# Mutating a helical minibinder against a secreted Pseudomonadota protein

The target was a secreted protein from Pseudomonadota, or possibly one domain of it. All structures and binding outcomes here were computed, not measured.

Target sequence: MPSEHHPIYVPASTPRSADVILYLDLDGVVHHEKVLWHPRKGIYMSPYEAAGRTLFEWLPILEQALEPYPAVALVLSSTWCIRPGYSATLKRLPTSLRSRFIGGTYHKRVHGVDPWNQAMFRGTPRGVQIQQDAQRRKPRHWIALDDDLEGWPAAYRHHLIACDGTKGLSDPSIQRELKEQLLRSHSTPTTPG

Starting design: MDEEEFRSEKARFERFLSRFKRASGGRKNPMVKRFEERLSKVTNLEDLSALEEEFLEEPERFR

A model of the two together, with the target as the first chain:
């Protein structure tokens, strides 16, 4: 049954944070956007719409871009937080990236308490999901890598590196923009204590 | 009792759809309106439950 109540929910404990957070989508960013799901196969690349593409094929590009910045944390901003779930998703990532993750934008105890709350979260624009997470974590700077532009609040649009879902991080212009955003995030003075 | 339960559950789904439409920022308005129209014609718990299940499985609700 649908819940009558959908408050902005704050977890009982303080969420993990970092000075700079990169909100990371997967589909259309670290691999081609045309991803399918099967109960027994799990998540796989569409053989028809994305022939020749493989899952995570662009992850090395992200690893390379982040290498100079060991303190940058990752937050998973992907429907993969819902299925196959945060922990299962992280197990599929290389150790160098996995160790950077401090959580996801999807919180099972809040958004996944029932199917209706999960549906409400999934119906919320990606930029709103991320902005709400950033309000809880309060990083000094945050960047989003995502191919989902629809419904992004104008006030936060400058945080978004908007990928073409068929190219993601393989696009040289996206790689340049990521490098520039990471440089800017480390040239901004930190607020004293 | 069944009628009272039906009205209560129907009203809950109506409120959910209104909240969902607002939360989506208009992105899903055509899809939500289709469900609102169908919901207005539902007269029993079985059809209500079936419509709710359809909403939870709706591809347009997901990105």

The 63-residue binder had three helices. Its F13, F16, E52, F55 and L56 gathered around target W116, while its F20 lay against target A119, M120 and G123. Binder R15 and R27 formed salt bridges with target E4 and E150, respectively. Each step mutated the working design, meaning the best design so far.

## 1. F16Y/L56F

F16Y/L56F on the target: a large predicted impairment. Binder F16 and L56 had both pressed on target W116, and the variant could not be placed reliably. An added hydroxyl or a bulkier ring may have crowded that cluster. Neither was kept.

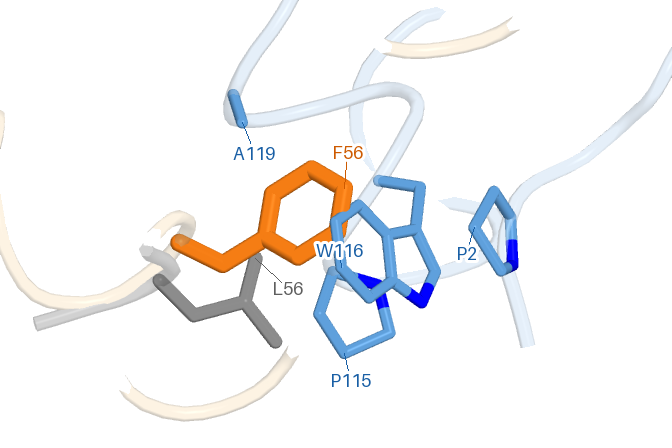
L56F overlaid on the earlier pose, with the old side chain gray, the new one orange, and target P2, P115, W116 and A119 blue. Dashes in these pictures mark polar contacts in a single prediction; the text follows the consensus of the predictions, so the two can differ.

## 2. E9L/R12K/F20S

Predicted binding with E9L/R12K/F20S worsened sharply, and the set was dropped. No dependable pose emerged. Binder E9 and R12 had made little or no contact, so the likeliest cause was losing the F20 ring that covered target A119, M120 and G123.

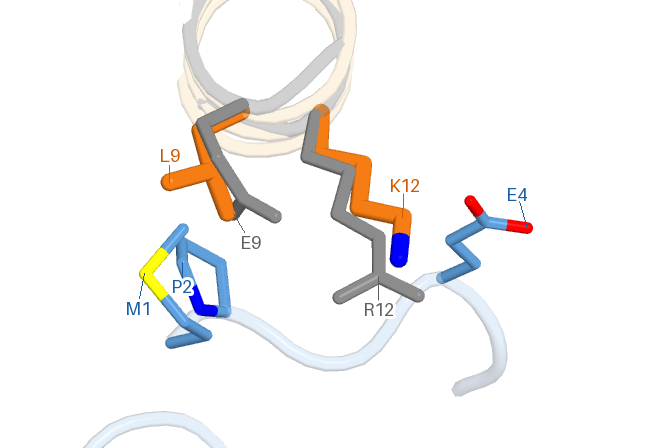
R12K and E9L overlaid on the earlier pose, near target M1, P2 and E4.

## 3. G25R/E52M/E60A

Here G25R/E52M/E60A raised predicted binding greatly. In helix 3, M52 kept the glutamate's contact with target W116, plausibly suiting the indole better as a nonpolar neighbour. Binder R25 newly grazed target P125 and G151, and A60 grazed target R122. Binder R27 gained a salt bridge to target D148, and K28 a backbone hydrogen bond to target E150. A more positive binder may have suited these acidic residues. No mutation was isolated, and all three entered the working design.

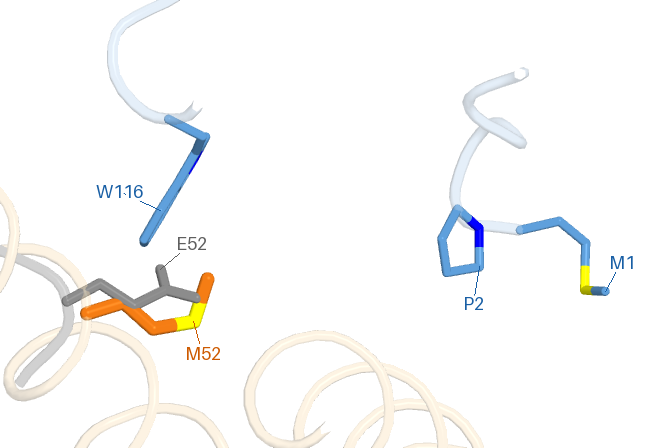
E52M beside target M1, P2 and W116.

## 4. F55N/L56K

Entry for F55N/L56K: a large predicted regression from the working design. Both helix 3 residues had rested on target W116, and L56 also on target P115. The discarded variant had no credible placement, probably because an amide and a charge replaced hydrophobic packing.

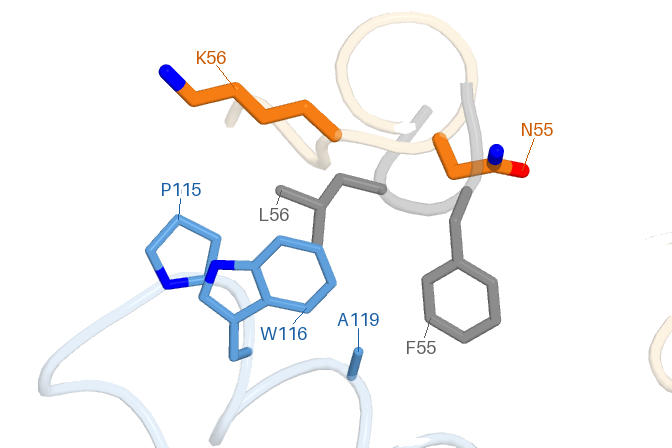
F55N/L56K overlaid on the earlier pose, with target P115, W116 and A119.

## 5. F13W/R25Y/R63S

F13W/R25Y/R63S amounted to a severe downgrade in modelled binding and was rejected. Binder F13 had met target W116, R25 had skimmed target P125 and G151, and R63 had made a backbone hydrogen bond to target R126. The new rings may have fitted poorly, but without a trustworthy pose the cause stayed open.

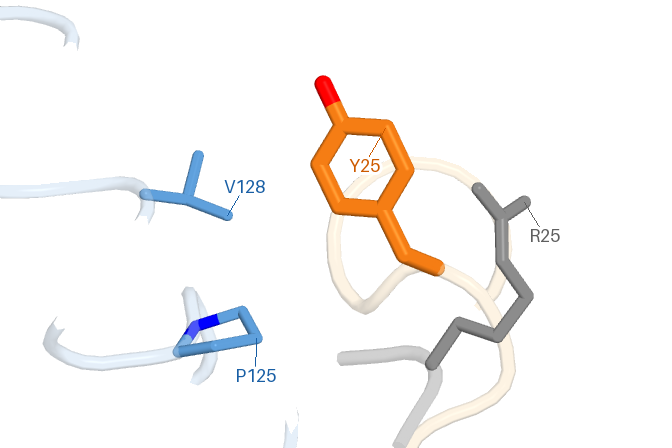
R25Y near target P125 and V128.

## 6. S8R/R12K/R19L

S8R/R12K/R19L on the target: a major predicted impairment, so helix 1 stayed unchanged. Binder R19 had lain against target M120, R12 had brushed target P2 and S3, and S8 had lacked a steady partner. These modest contacts did not explain why the variant's placement became uncertain.

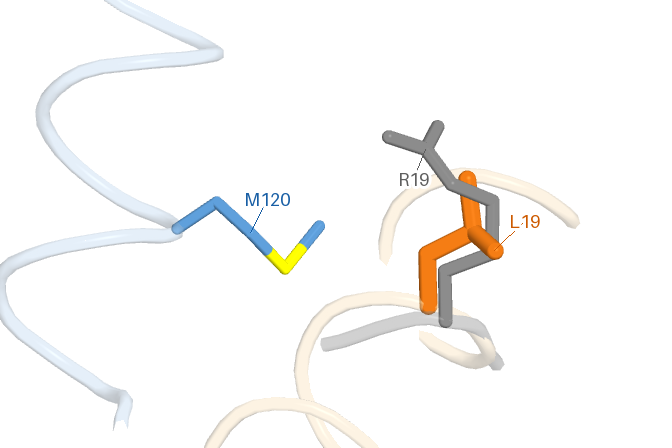
R19L overlaid on the earlier pose beside target M120.

## 7. F55M/A60V

Computed binding with F55M/A60V worsened greatly, leaving no reliable pose, and the pair was set aside. Flexible methionine may have replaced the F55 ring poorly against target W116, or branched valine may have intruded where A60 had just reached target R122.

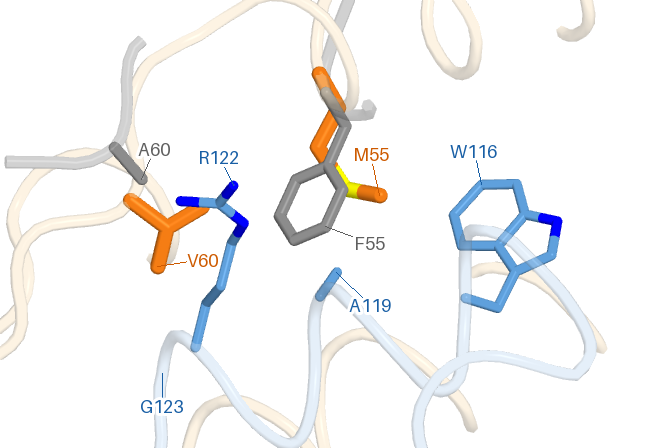
F55M/A60V overlaid on the earlier pose, with target W116, A119, R122 and G123.

## 8. S24Q/R27L/F62S

Here S24Q/R27L/F62S lowered predicted binding and was not kept. Binder R27 had hydrogen-bonded to the backbone of target G123 and T124 and paired with target D148, whereas leucine merely leaned on target E150 and G151. F62S traded packing on target R122 for a faint touch on target T79. New contacts, including a hydrogen bond from Q24 to target G123, apparently did not compensate.

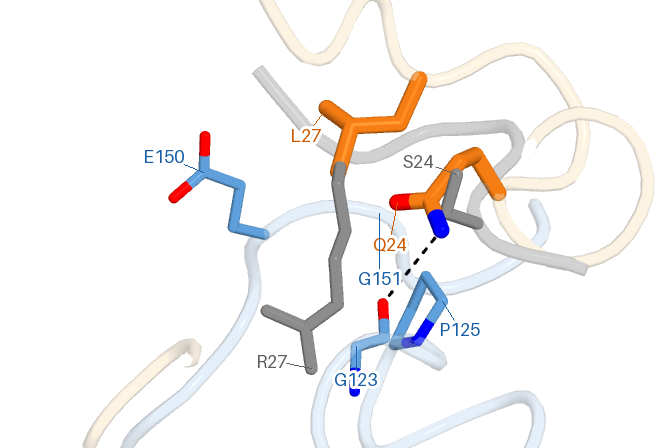
R27L and S24Q near target G123, P125, E150 and G151, with the old binder overlaid on the new pose.

## 9. F16M/R19E/K28L

Entry for F16M/R19E/K28L: a steep predicted regression, not carried forward. Binder M16 kept target W116 but lost M120, while E19 contacted both. K28L gave up target E150 and only grazed target G123. Binder F13 and M52 also left target W116, suggesting that the hydrophobic cluster had loosened.

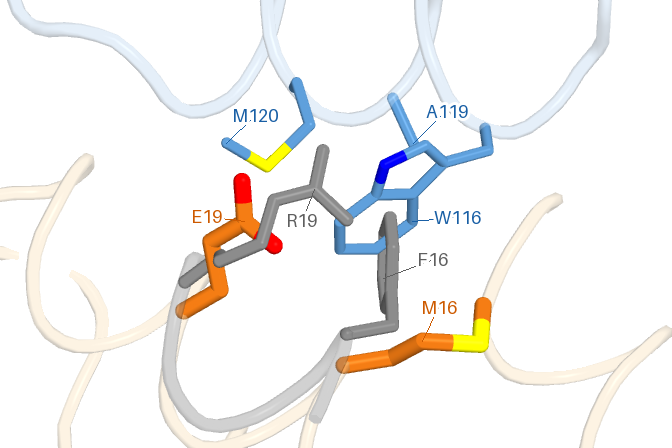
F16M and R19E with target W116, A119 and M120.

## 10. R12V/L56F

R12V/L56F amounted to a large downgrade in expected binding and was dropped. As in step 1, a variant carrying L56F had no convincing pose. Binder R12 had only brushed the target, so a poor fit of phenylalanine against target P115 and W116 seemed likelier, though unproven.

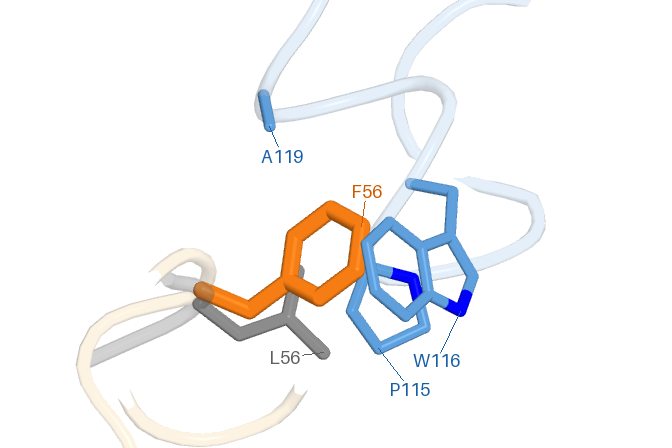
L56F overlaid on the earlier pose, with target P115, W116 and A119.

## 11. R19K/L56V

R19K/L56V on the target: a predicted impairment. Binder V56 still met target P115 and W116, but K19 retained only a trace of arginine's contact with target M120. Both shorter side chains may have covered the surface less fully, and neither was adopted.

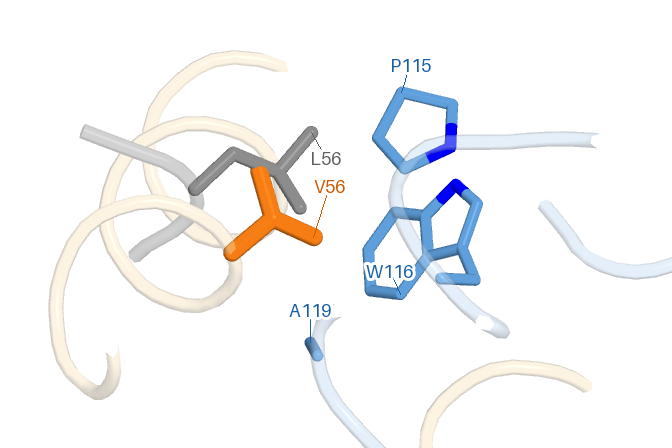
L56V against target P115, W116 and A119.

## 12. A23H/S24T/F62W

Predicted binding with A23H/S24T/F62W held. Binder H23 settled on target M120 and T24 on target G123, while W62 added a backbone hydrogen bond to target R122. Losing the links from binder R27 to target D148 and from K28 to target E150 may have cancelled those gains. The working design stayed unchanged.

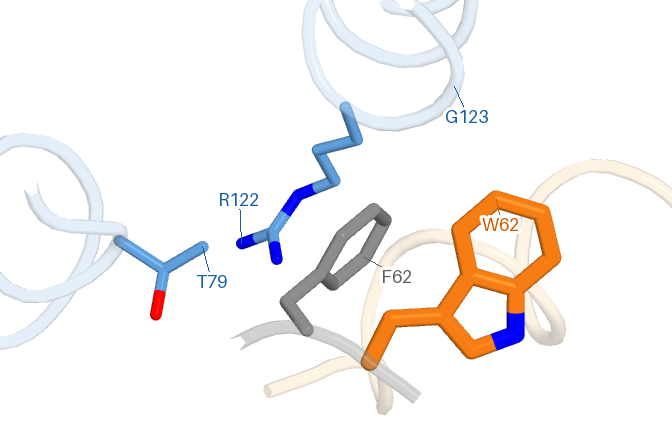
F62W with target T79, R122 and G123.

## 13. P59V/F62L

Here P59V/F62L raised modelled binding, and both mutations were kept. Binder P59 had made no lasting contact, whereas valine packed against target A119 and R122. Removing proline may also have relaxed helix 3. L62 touched target R122 more lightly than phenylalanine had. Elsewhere, binder F13 reached target P2 and R25 hydrogen-bonded to the backbone of target G151, though K28 lost its bond to target E150.

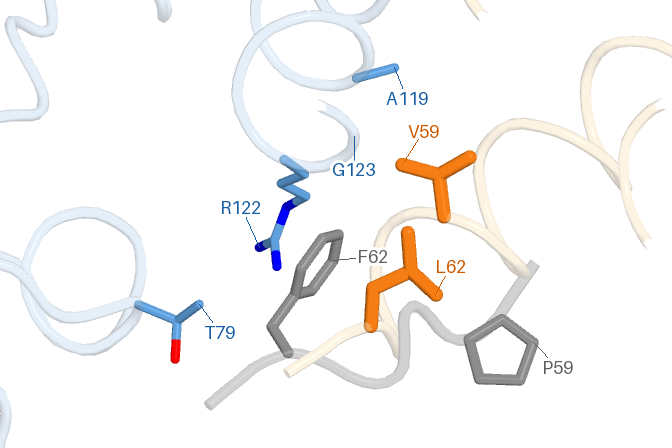
P59V/F62L with target T79, A119, R122 and G123.

## 14. F6Y/F13M/R38K

Entry for F6Y/F13M/R38K: essentially no predicted change from the working design, which was retained. Binder positions 6 and 38 stayed off the interface. M13 preserved the contacts with target P2 and W116, suggesting that a flexible nonpolar chain could stand in for this ring.

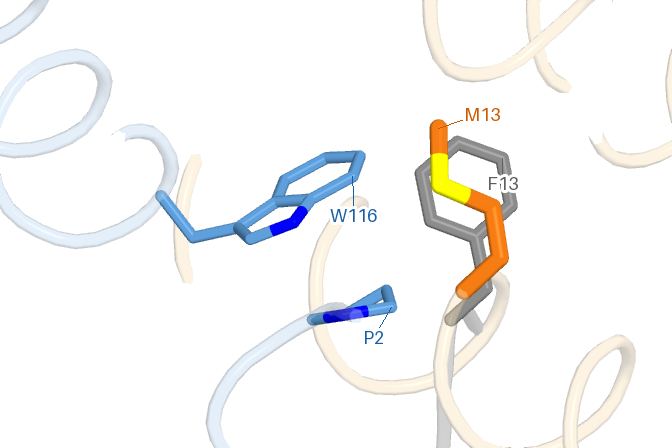
F13M beside target P2 and W116.

## 15. F20W/R25Q/L56Q

F20W/R25Q/L56Q amounted to a downgrade in predicted binding and was discarded. Binder W20 and Q56 kept their packing partners and added hydrogen bonds to the backbone of target A119 and P115, respectively. However, Q25 lost the bond to target G151, and binder R12 and F13 lost contacts with target P2. Those losses, or the cost of burying an amide, may have outweighed the new bonds.

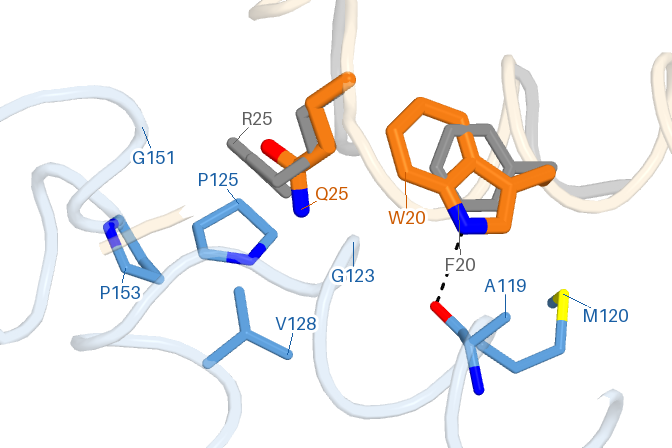
F20W and R25Q with target A119, M120, G123, P125 and G151.

## 16. D2E/R22A/K28L

D2E/R22A/K28L on the target: a predicted improvement, and all three were adopted. Binder positions 2 and 22 had no steady contact before or after. In helix 2, K28 had by now lost its partner, and leucine settled against target G123, plausibly covering the exposed backbone there. K28L had also appeared in the unfavourable step 9, but with different companions and while lysine still engaged target E150.

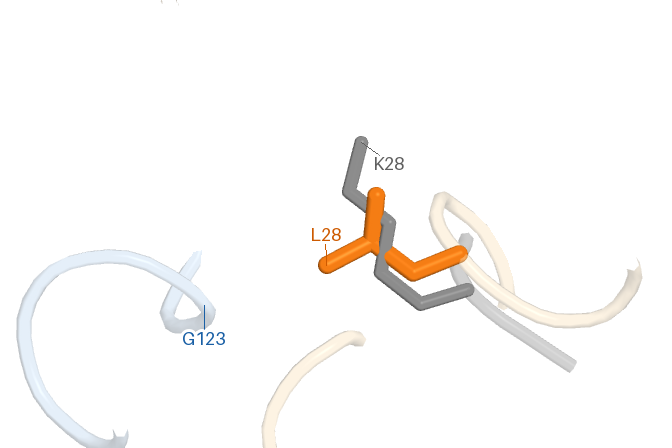
K28L beside target G123.

## 17. S24I/R27Y/L56W

Modelled binding with S24I/R27Y/L56W worsened severely, and the set was rejected. Binder I24 packed against target G123, but Y27 lost arginine's hydrogen bond there and retained only target E150. W56 still met target P115 and W116, while binder E9, R12 and F13 lost contacts with target M1 and P2. The added bulk may have shifted the binder.

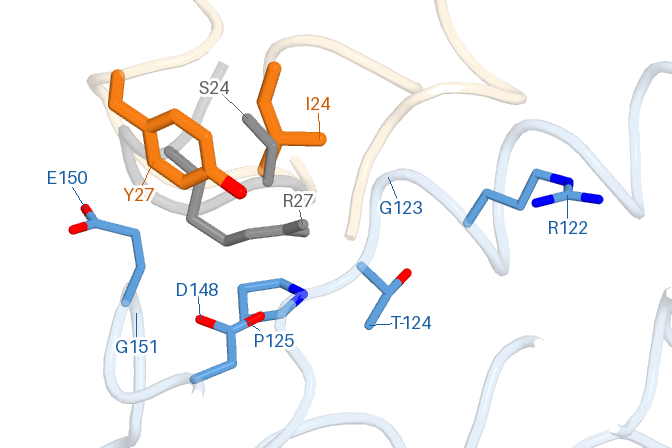
R27Y and S24I with target G123, P125, D148, E150 and G151.

## The final design

The best design came from step 16 and carried D2E/R22A/G25R/K28L/E52M/P59V/E60A/F62L. Its predicted binding was far better than the starting design's, and its interface was modelled with confidence.

Final sequence: MEEEEFRSEKARFERFLSRFKAASRGRLNPMVKRFEERLSKVTNLEDLSALMEEFLEEVARLR

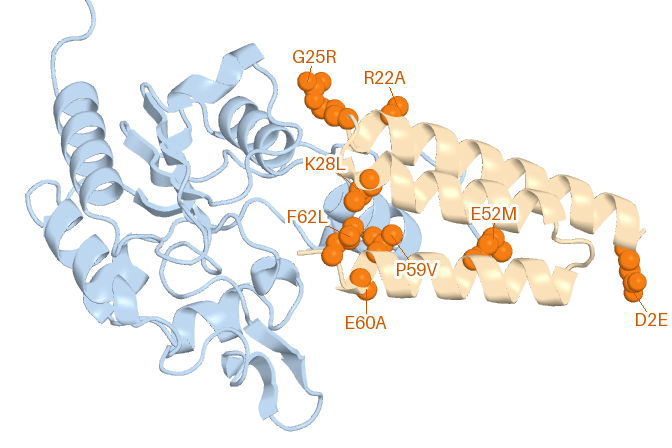
The whole final complex, with the target pale blue, the binder pale orange and side chains that differ from the start as orange spheres.

## What this target wants from a binder

The predictions favoured a closely fitted hydrophobic surface over target P115, W116, A119, M120 and G123. On the binder, that meant phenylalanine at 16, 20 and 55, leucine at 56, methionine at 52, and phenylalanine or methionine at 13. Nonpolar L28, V59 and A60 extended the interface toward target R122 and G123.

At the rim, they favoured arginine, which can both pack and donate hydrogen bonds. Binder R25 and R27 reached the backbone of target G151 and G123, R12 and R15 paired with target E4, and R19 lay on target M120.

They disfavoured variants that replaced binder F16, F20, F55, R19 or R27, or made position 56 larger, smaller or polar. Extra hydrogen bonds did not guarantee better predicted binding. Because mutations always came in groups, each single-position preference remains an inference.